# Minibinder design against a 16S rRNA methyltransferase

The target is the 16S rRNA (guanine966-N2)-methyltransferase from Fibrobacterota, or possibly one domain of it. Its binding site consists of one face of a helix and the nearby loops, one of which carries a pair of prolines. The binder is a 65-residue minibinder with three helices. All structures here are computed, and every change in binding is a prediction rather than a measurement.

Target sequence: MPIRVTGGALRGRQVQSPPTMKTRPTGSRTREALFNILQGVENFRVLDLFAGSGIMGIEALSRGAANVTAVENAHSQARLIYMAYKSLDLTNKLTLLEKNALTLEKESLCADEGFDLIYADPPFKDMEYPDLRKYIGWLNPGGVAVFEAPSRSIPAWAKADEAEGKTDIRKYGESSLVIYRAPSAQF

Starting binder sequence: QEEELSEEEKRAFLQWLYNAFMLAYKHGGLEEARLWAEAYYAESNEEIRELVVLQYPYAVRLVRQ

1. E32W replaces a glutamate on binder helix 2 that forms a salt bridge with target R79 and rests against target M83. From what the model says, the swap likely diminishes binding, and the starting design remains the current lead. The candidate cannot be placed reliably on the target, so its contacts are unknown. Loss of the charge pair is a plausible cause.

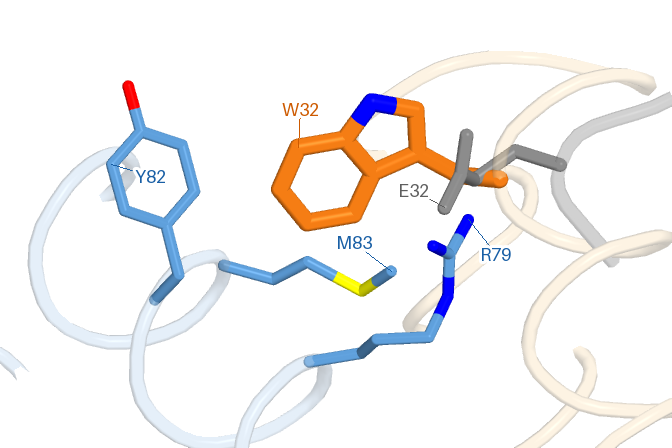
E32W overlaid on the earlier design's pose, with the old side chain in gray, the new one in orange, and target R79, Y82 and M83 in blue. Only one of the repeated predictions is pictured each time, with dashes for its possible hydrogen bonds; some don't hold up in repeat predictions, and the text doesn't count them.

2. W16F changes a tryptophan on binder helix 1 that lies against the target's loop prolines, P18 and P19. This variant should bind far more tightly than the current lead, and it takes over. The phenylalanine keeps both prolines and adds target S17 and L80, while binder A12 now meets target P19 and binder E43 settles against target S76. The smaller ring probably fits better between the target's loop and helix.

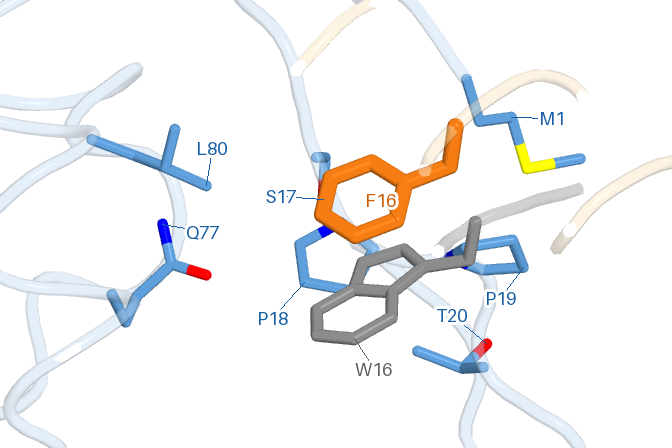
W16F with target S17, P18, P19 and L80 among the surrounding residues.

3. H27Y alters a histidine on binder helix 1 that touches target Y82, M83 and K86. Taken alone, this candidate may well bind much less tightly than the current lead, so it is set aside. No dependable bound structure emerges. The longer tyrosine may be hard to accommodate in this interface, though there are no contacts to confirm that.

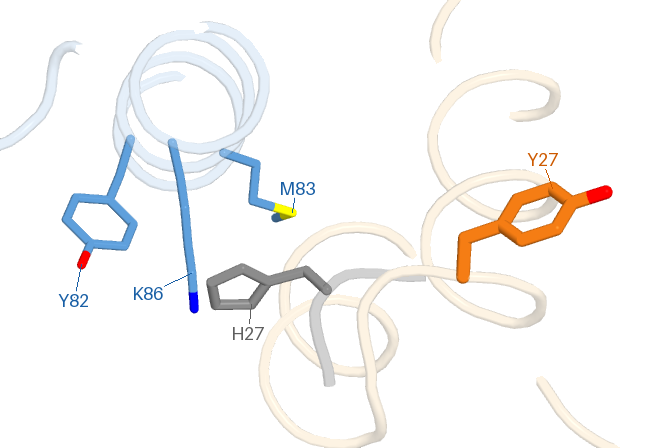
H27Y overlaid on the earlier design's pose, beside target Y82, M83 and K86.

4. A24F enlarges an alanine on binder helix 1 that contacts target M83. Compared with the current lead, the swap is predicted to enhance affinity, and the lead becomes W16F+A24F. The ring reaches target R79 and L80 as well as M83. Binder F16 picks up target Q16, while binder A20 and E43 lose target L80 and A74, respectively. The gain likely comes from covering more nonpolar surface on the target helix.

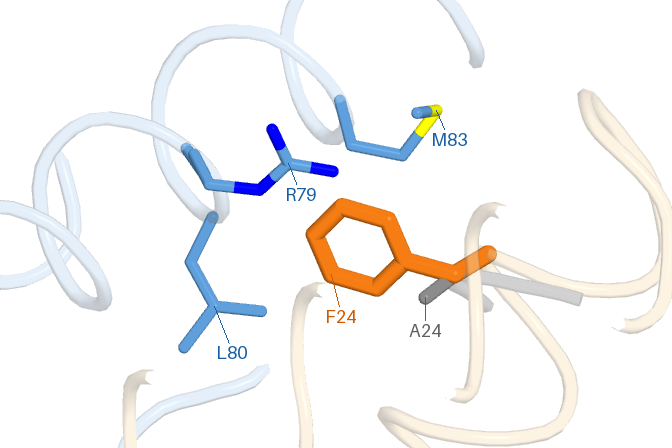
A24F with target R79, L80 and M83.

5. E32L puts leucine in place of the binder glutamate that still pairs with target R79. The model suggests that this greatly diminishes binding, and E32 stays. The candidate has no trustworthy position on the target. With both an aromatic and an aliphatic replacement faring worse, the negative charge appears to be what matters here.

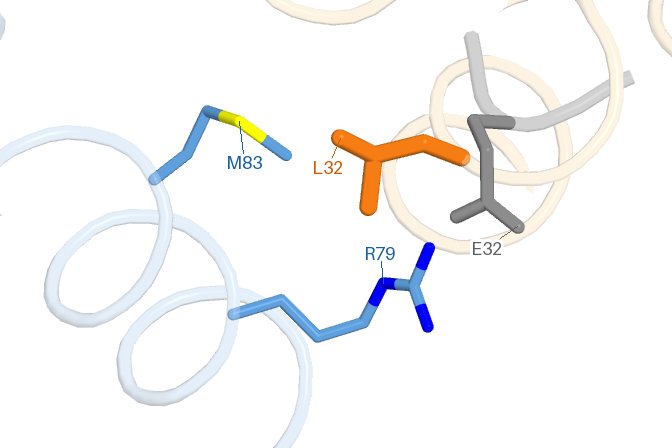
E32L overlaid on the earlier design's pose, near target R79 and M83.

6. H27Y is now made on W16F+A24F, where the binder histidine touches target M83, K86 and S87. The variant should bind more tightly than the current lead, and W16F+A24F+H27Y is carried forward. The tyrosine lies against target M83 and S87 and makes a backbone hydrogen bond with K86. Only A24F separates this candidate from candidate 3, so the swap's effect depends on that neighbor. Binder F24 may seat helix 1 in a way that leaves room for tyrosine.

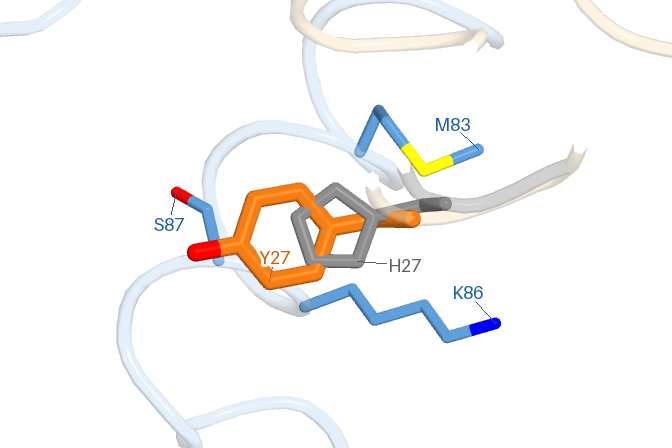
H27Y with target M83, K86 and S87.

7. E43K reverses the charge of a glutamate on binder helix 2 that sits against target S76 and hydrogen-bonds to its side chain and backbone. On its own, the swap may well leave binding far weaker than in the current lead, and it is dropped. The lysine only grazes S76. A carboxylate can accept hydrogen bonds from a hydroxyl and a backbone amide, whereas lysine's charged tip cannot, which probably explains the loss.

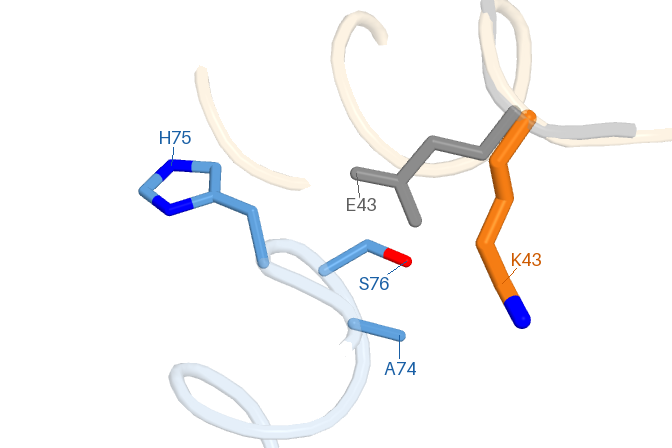
E43K with target A74, H75 and S76.

8. W36Y exchanges a tryptophan on binder helix 2 that touches target S76 and hydrogen-bonds to its backbone. The swap is predicted to roughly preserve affinity, and the current lead is unchanged. Tyrosine still touches S76 but lacks the hydrogen bond, and binder L35 comes into contact with target R79. Either that bond contributes little or the new contact may offset it.

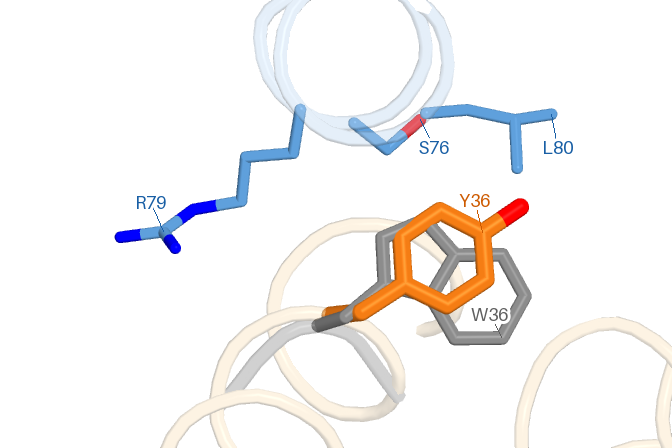
W36Y with target S76, R79 and L80.

9. V53K places a charge on binder helix 3, at a valine with no lasting contact with the target. Going by the model, it likely has no real effect on binding, and it is not kept. The lysine finds no consistent partner either, presumably because the position lies outside the interface.

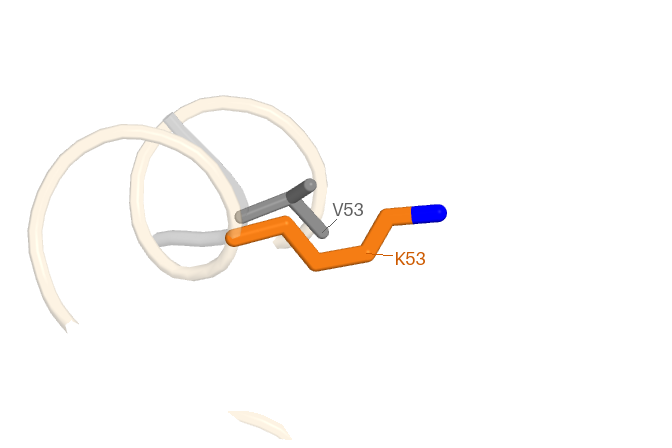
V53K, with no target residue near enough to draw.

10. L35F introduces a ring on binder helix 2, where the leucine does not consistently touch the target. This candidate should bind far less tightly than the current lead, so L35 is retained. Its bound arrangement is uncertain, and contacts do not explain the result. One possibility is that the ring crowds nearby interface residues or disturbs the binder's own packing.

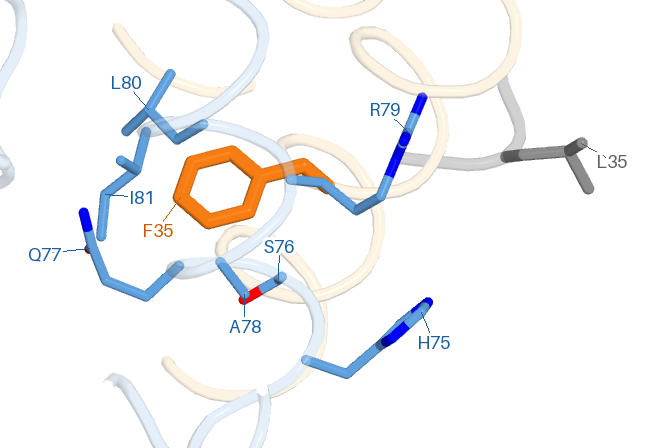
L35F overlaid on the earlier design's pose, alongside target H75 through I81.

11. V52I slightly enlarges another valine on binder helix 3 that has no stable target contact. Taken alone, the variant may well bind about as tightly as the current lead, which stays in place. Isoleucine does not engage the target either, so the extra carbon probably changes little at the interface.

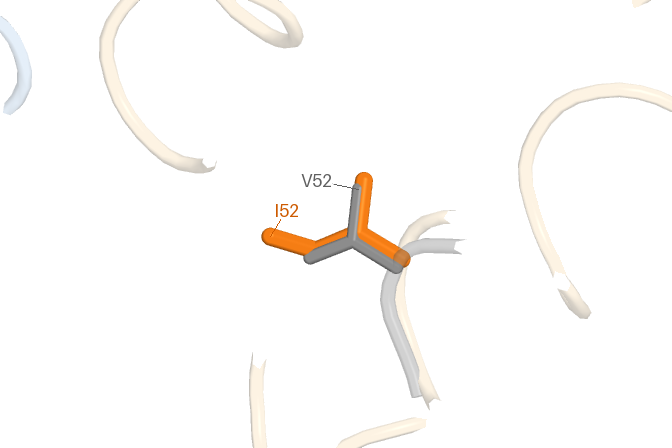
V52I, with no target residue within drawing range.

12. Y40F removes the hydroxyl from a tyrosine on binder helix 2 that leans on target S76. Relative to the current lead, affinity is predicted to hold about level, and Y40 remains. Phenylalanine keeps the S76 contact, suggesting that the hydroxyl is dispensable.

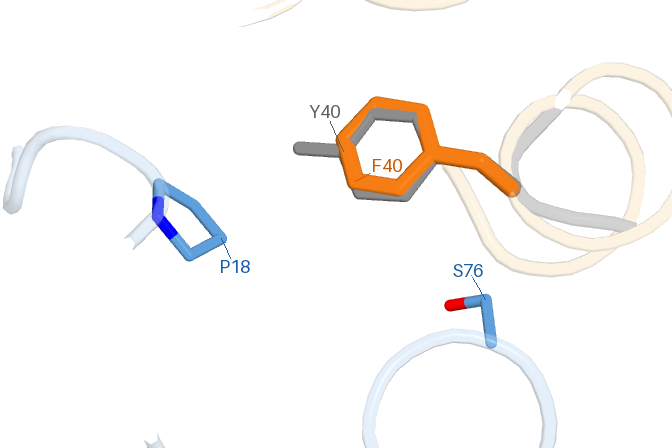
Y40F with target P18 and S76.

13. F13Q puts a polar side chain on binder helix 1, replacing a phenylalanine that touches target P19. From what the model says, binding is likely much the same, and the swap is not adopted. Glutamine stays against P19 and adds a hydrogen bond to its backbone. That bond may simply make up for the lost nonpolar surface.

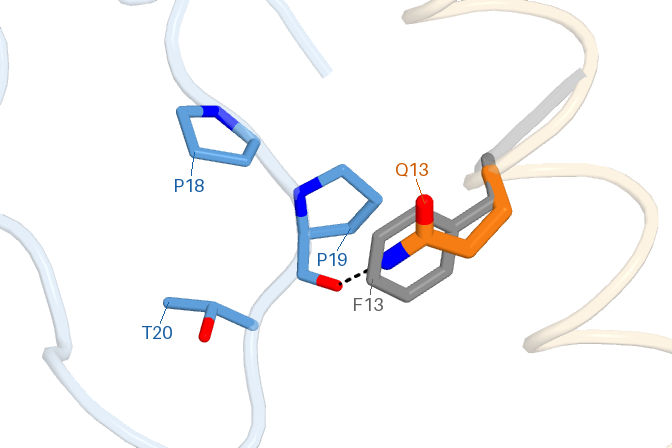
F13Q with target P18, P19 and T20.

14. F24I replaces the binder ring that covers target R79, L80 and M83. The variant should bind about as well as the current lead, which keeps F24. Isoleucine holds L80 and M83 but not R79. Binder A20 regains target L80, and binder Y27 loses target M83. Read alongside A24F, this suggests that the position needs more hydrophobic bulk than alanine offers, but not necessarily a ring.

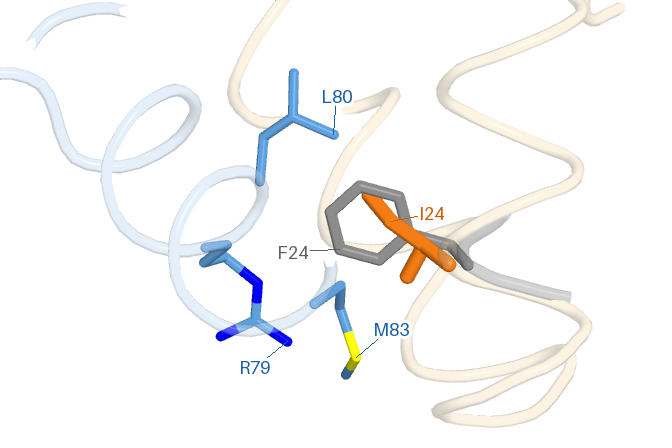
F24I with target R79, L80 and M83.

15. F16H changes the binder phenylalanine that spans target Q16, S17, P18, P19 and L80. By itself, this swap may well make binding much weaker than in the current lead, and it is discarded. Of those partners histidine keeps only P19, and it also touches target M1 and hydrogen-bonds to its backbone. Binder W36 and Y40 now meet target P19, with Y40 bonding to its backbone, while binder A12 and N19 lose target P19 and Q16, respectively. The smaller, polar ring seems poorly suited to the nonpolar space between loop and helix.

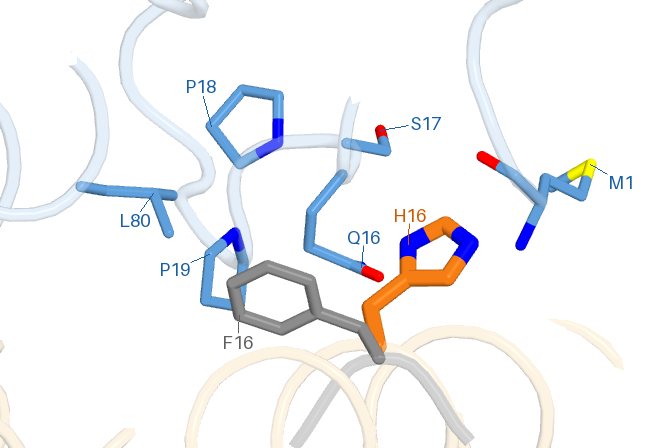
F16H with target M1, Q16 through P19, and L80.

16. F16M substitutes a flexible, nonpolar chain for the same binder ring, which bridges target Q16 through P19 and L80. Compared with the current lead, it is predicted to reduce affinity sharply, so F16 stays. Methionine reaches only target P18. Binder L5 and A12 lose target M21 and P19, respectively, and binder Y27 loses its backbone hydrogen bond with target K86. New hydrogen bonds link binder N19 to target Q16 and binder Y40 to the target P19 backbone, and binder W36 meets target R79. Hydrophobicity alone is apparently not enough, and the ring's flat, rigid shape probably matters too.

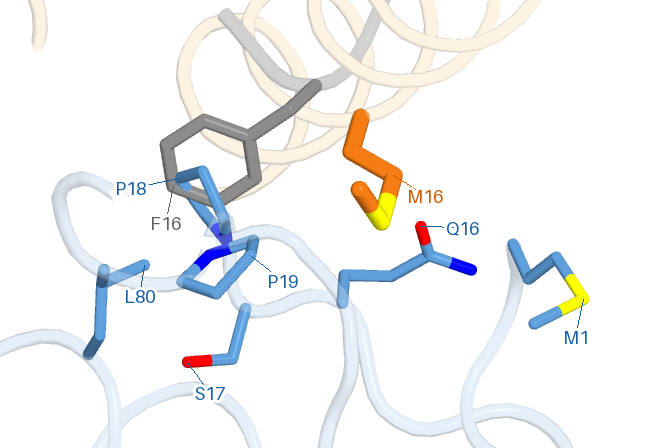
F16M with target M1, Q16 through P19, and L80.

17. Y40M takes away the ring of the binder tyrosine that rests on target S76. According to the model, this likely makes little difference to binding, and the current lead stands. Methionine touches S76 just as tyrosine and phenylalanine do, so this contact does not seem to require an aromatic residue.

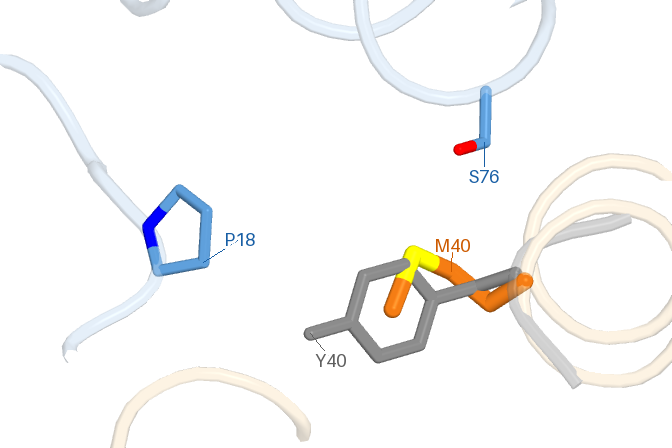
Y40M with target P18 and S76.

The best design overall is W16F+A24F+H27Y. It is predicted to bind far more tightly than the starting design, and its interface is modelled with confidence.

Final binder sequence: QEEELSEEEKRAFLQFLYNAFMLFYKYGGLEEARLWAEAYYAESNEEIRELVVLQYPYAVRLVRQ

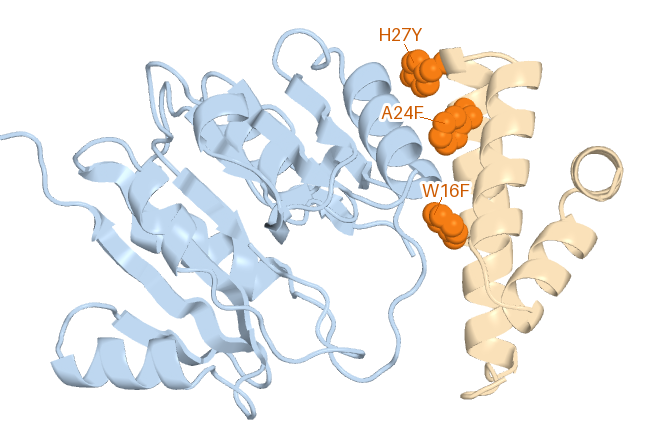
The whole final complex, with the target in pale blue, the binder in pale orange and the side chains changed by W16F+A24F+H27Y as orange spheres.

The predictions favor a binder whose helix 1 supplies well-fitted nonpolar side chains. Binder position 16 joins the target's proline loop to target L80 and prefers phenylalanine by a wide margin over tryptophan, histidine or methionine. Binder position 24 calls for a sizeable hydrophobic residue, either phenylalanine or isoleucine, over target L80 and M83. Tyrosine at binder position 27, beside target M83, K86 and S87, is favored with F24 present and strongly disfavored with A24.

On binder helix 2, the predictions favor glutamate at position 32 to pair with target R79, and at position 43 to accept hydrogen bonds from target S76. Binder positions 13, 36 and 40 touch the target but tolerate the alternatives tried, and positions 52 and 53 appear to lie outside the interface. The swaps to avoid, as computed, are those that replace binder F16, make E32 hydrophobic, reverse the charge of E43, or put phenylalanine at position 35, even though the leucine there has no lasting target contact.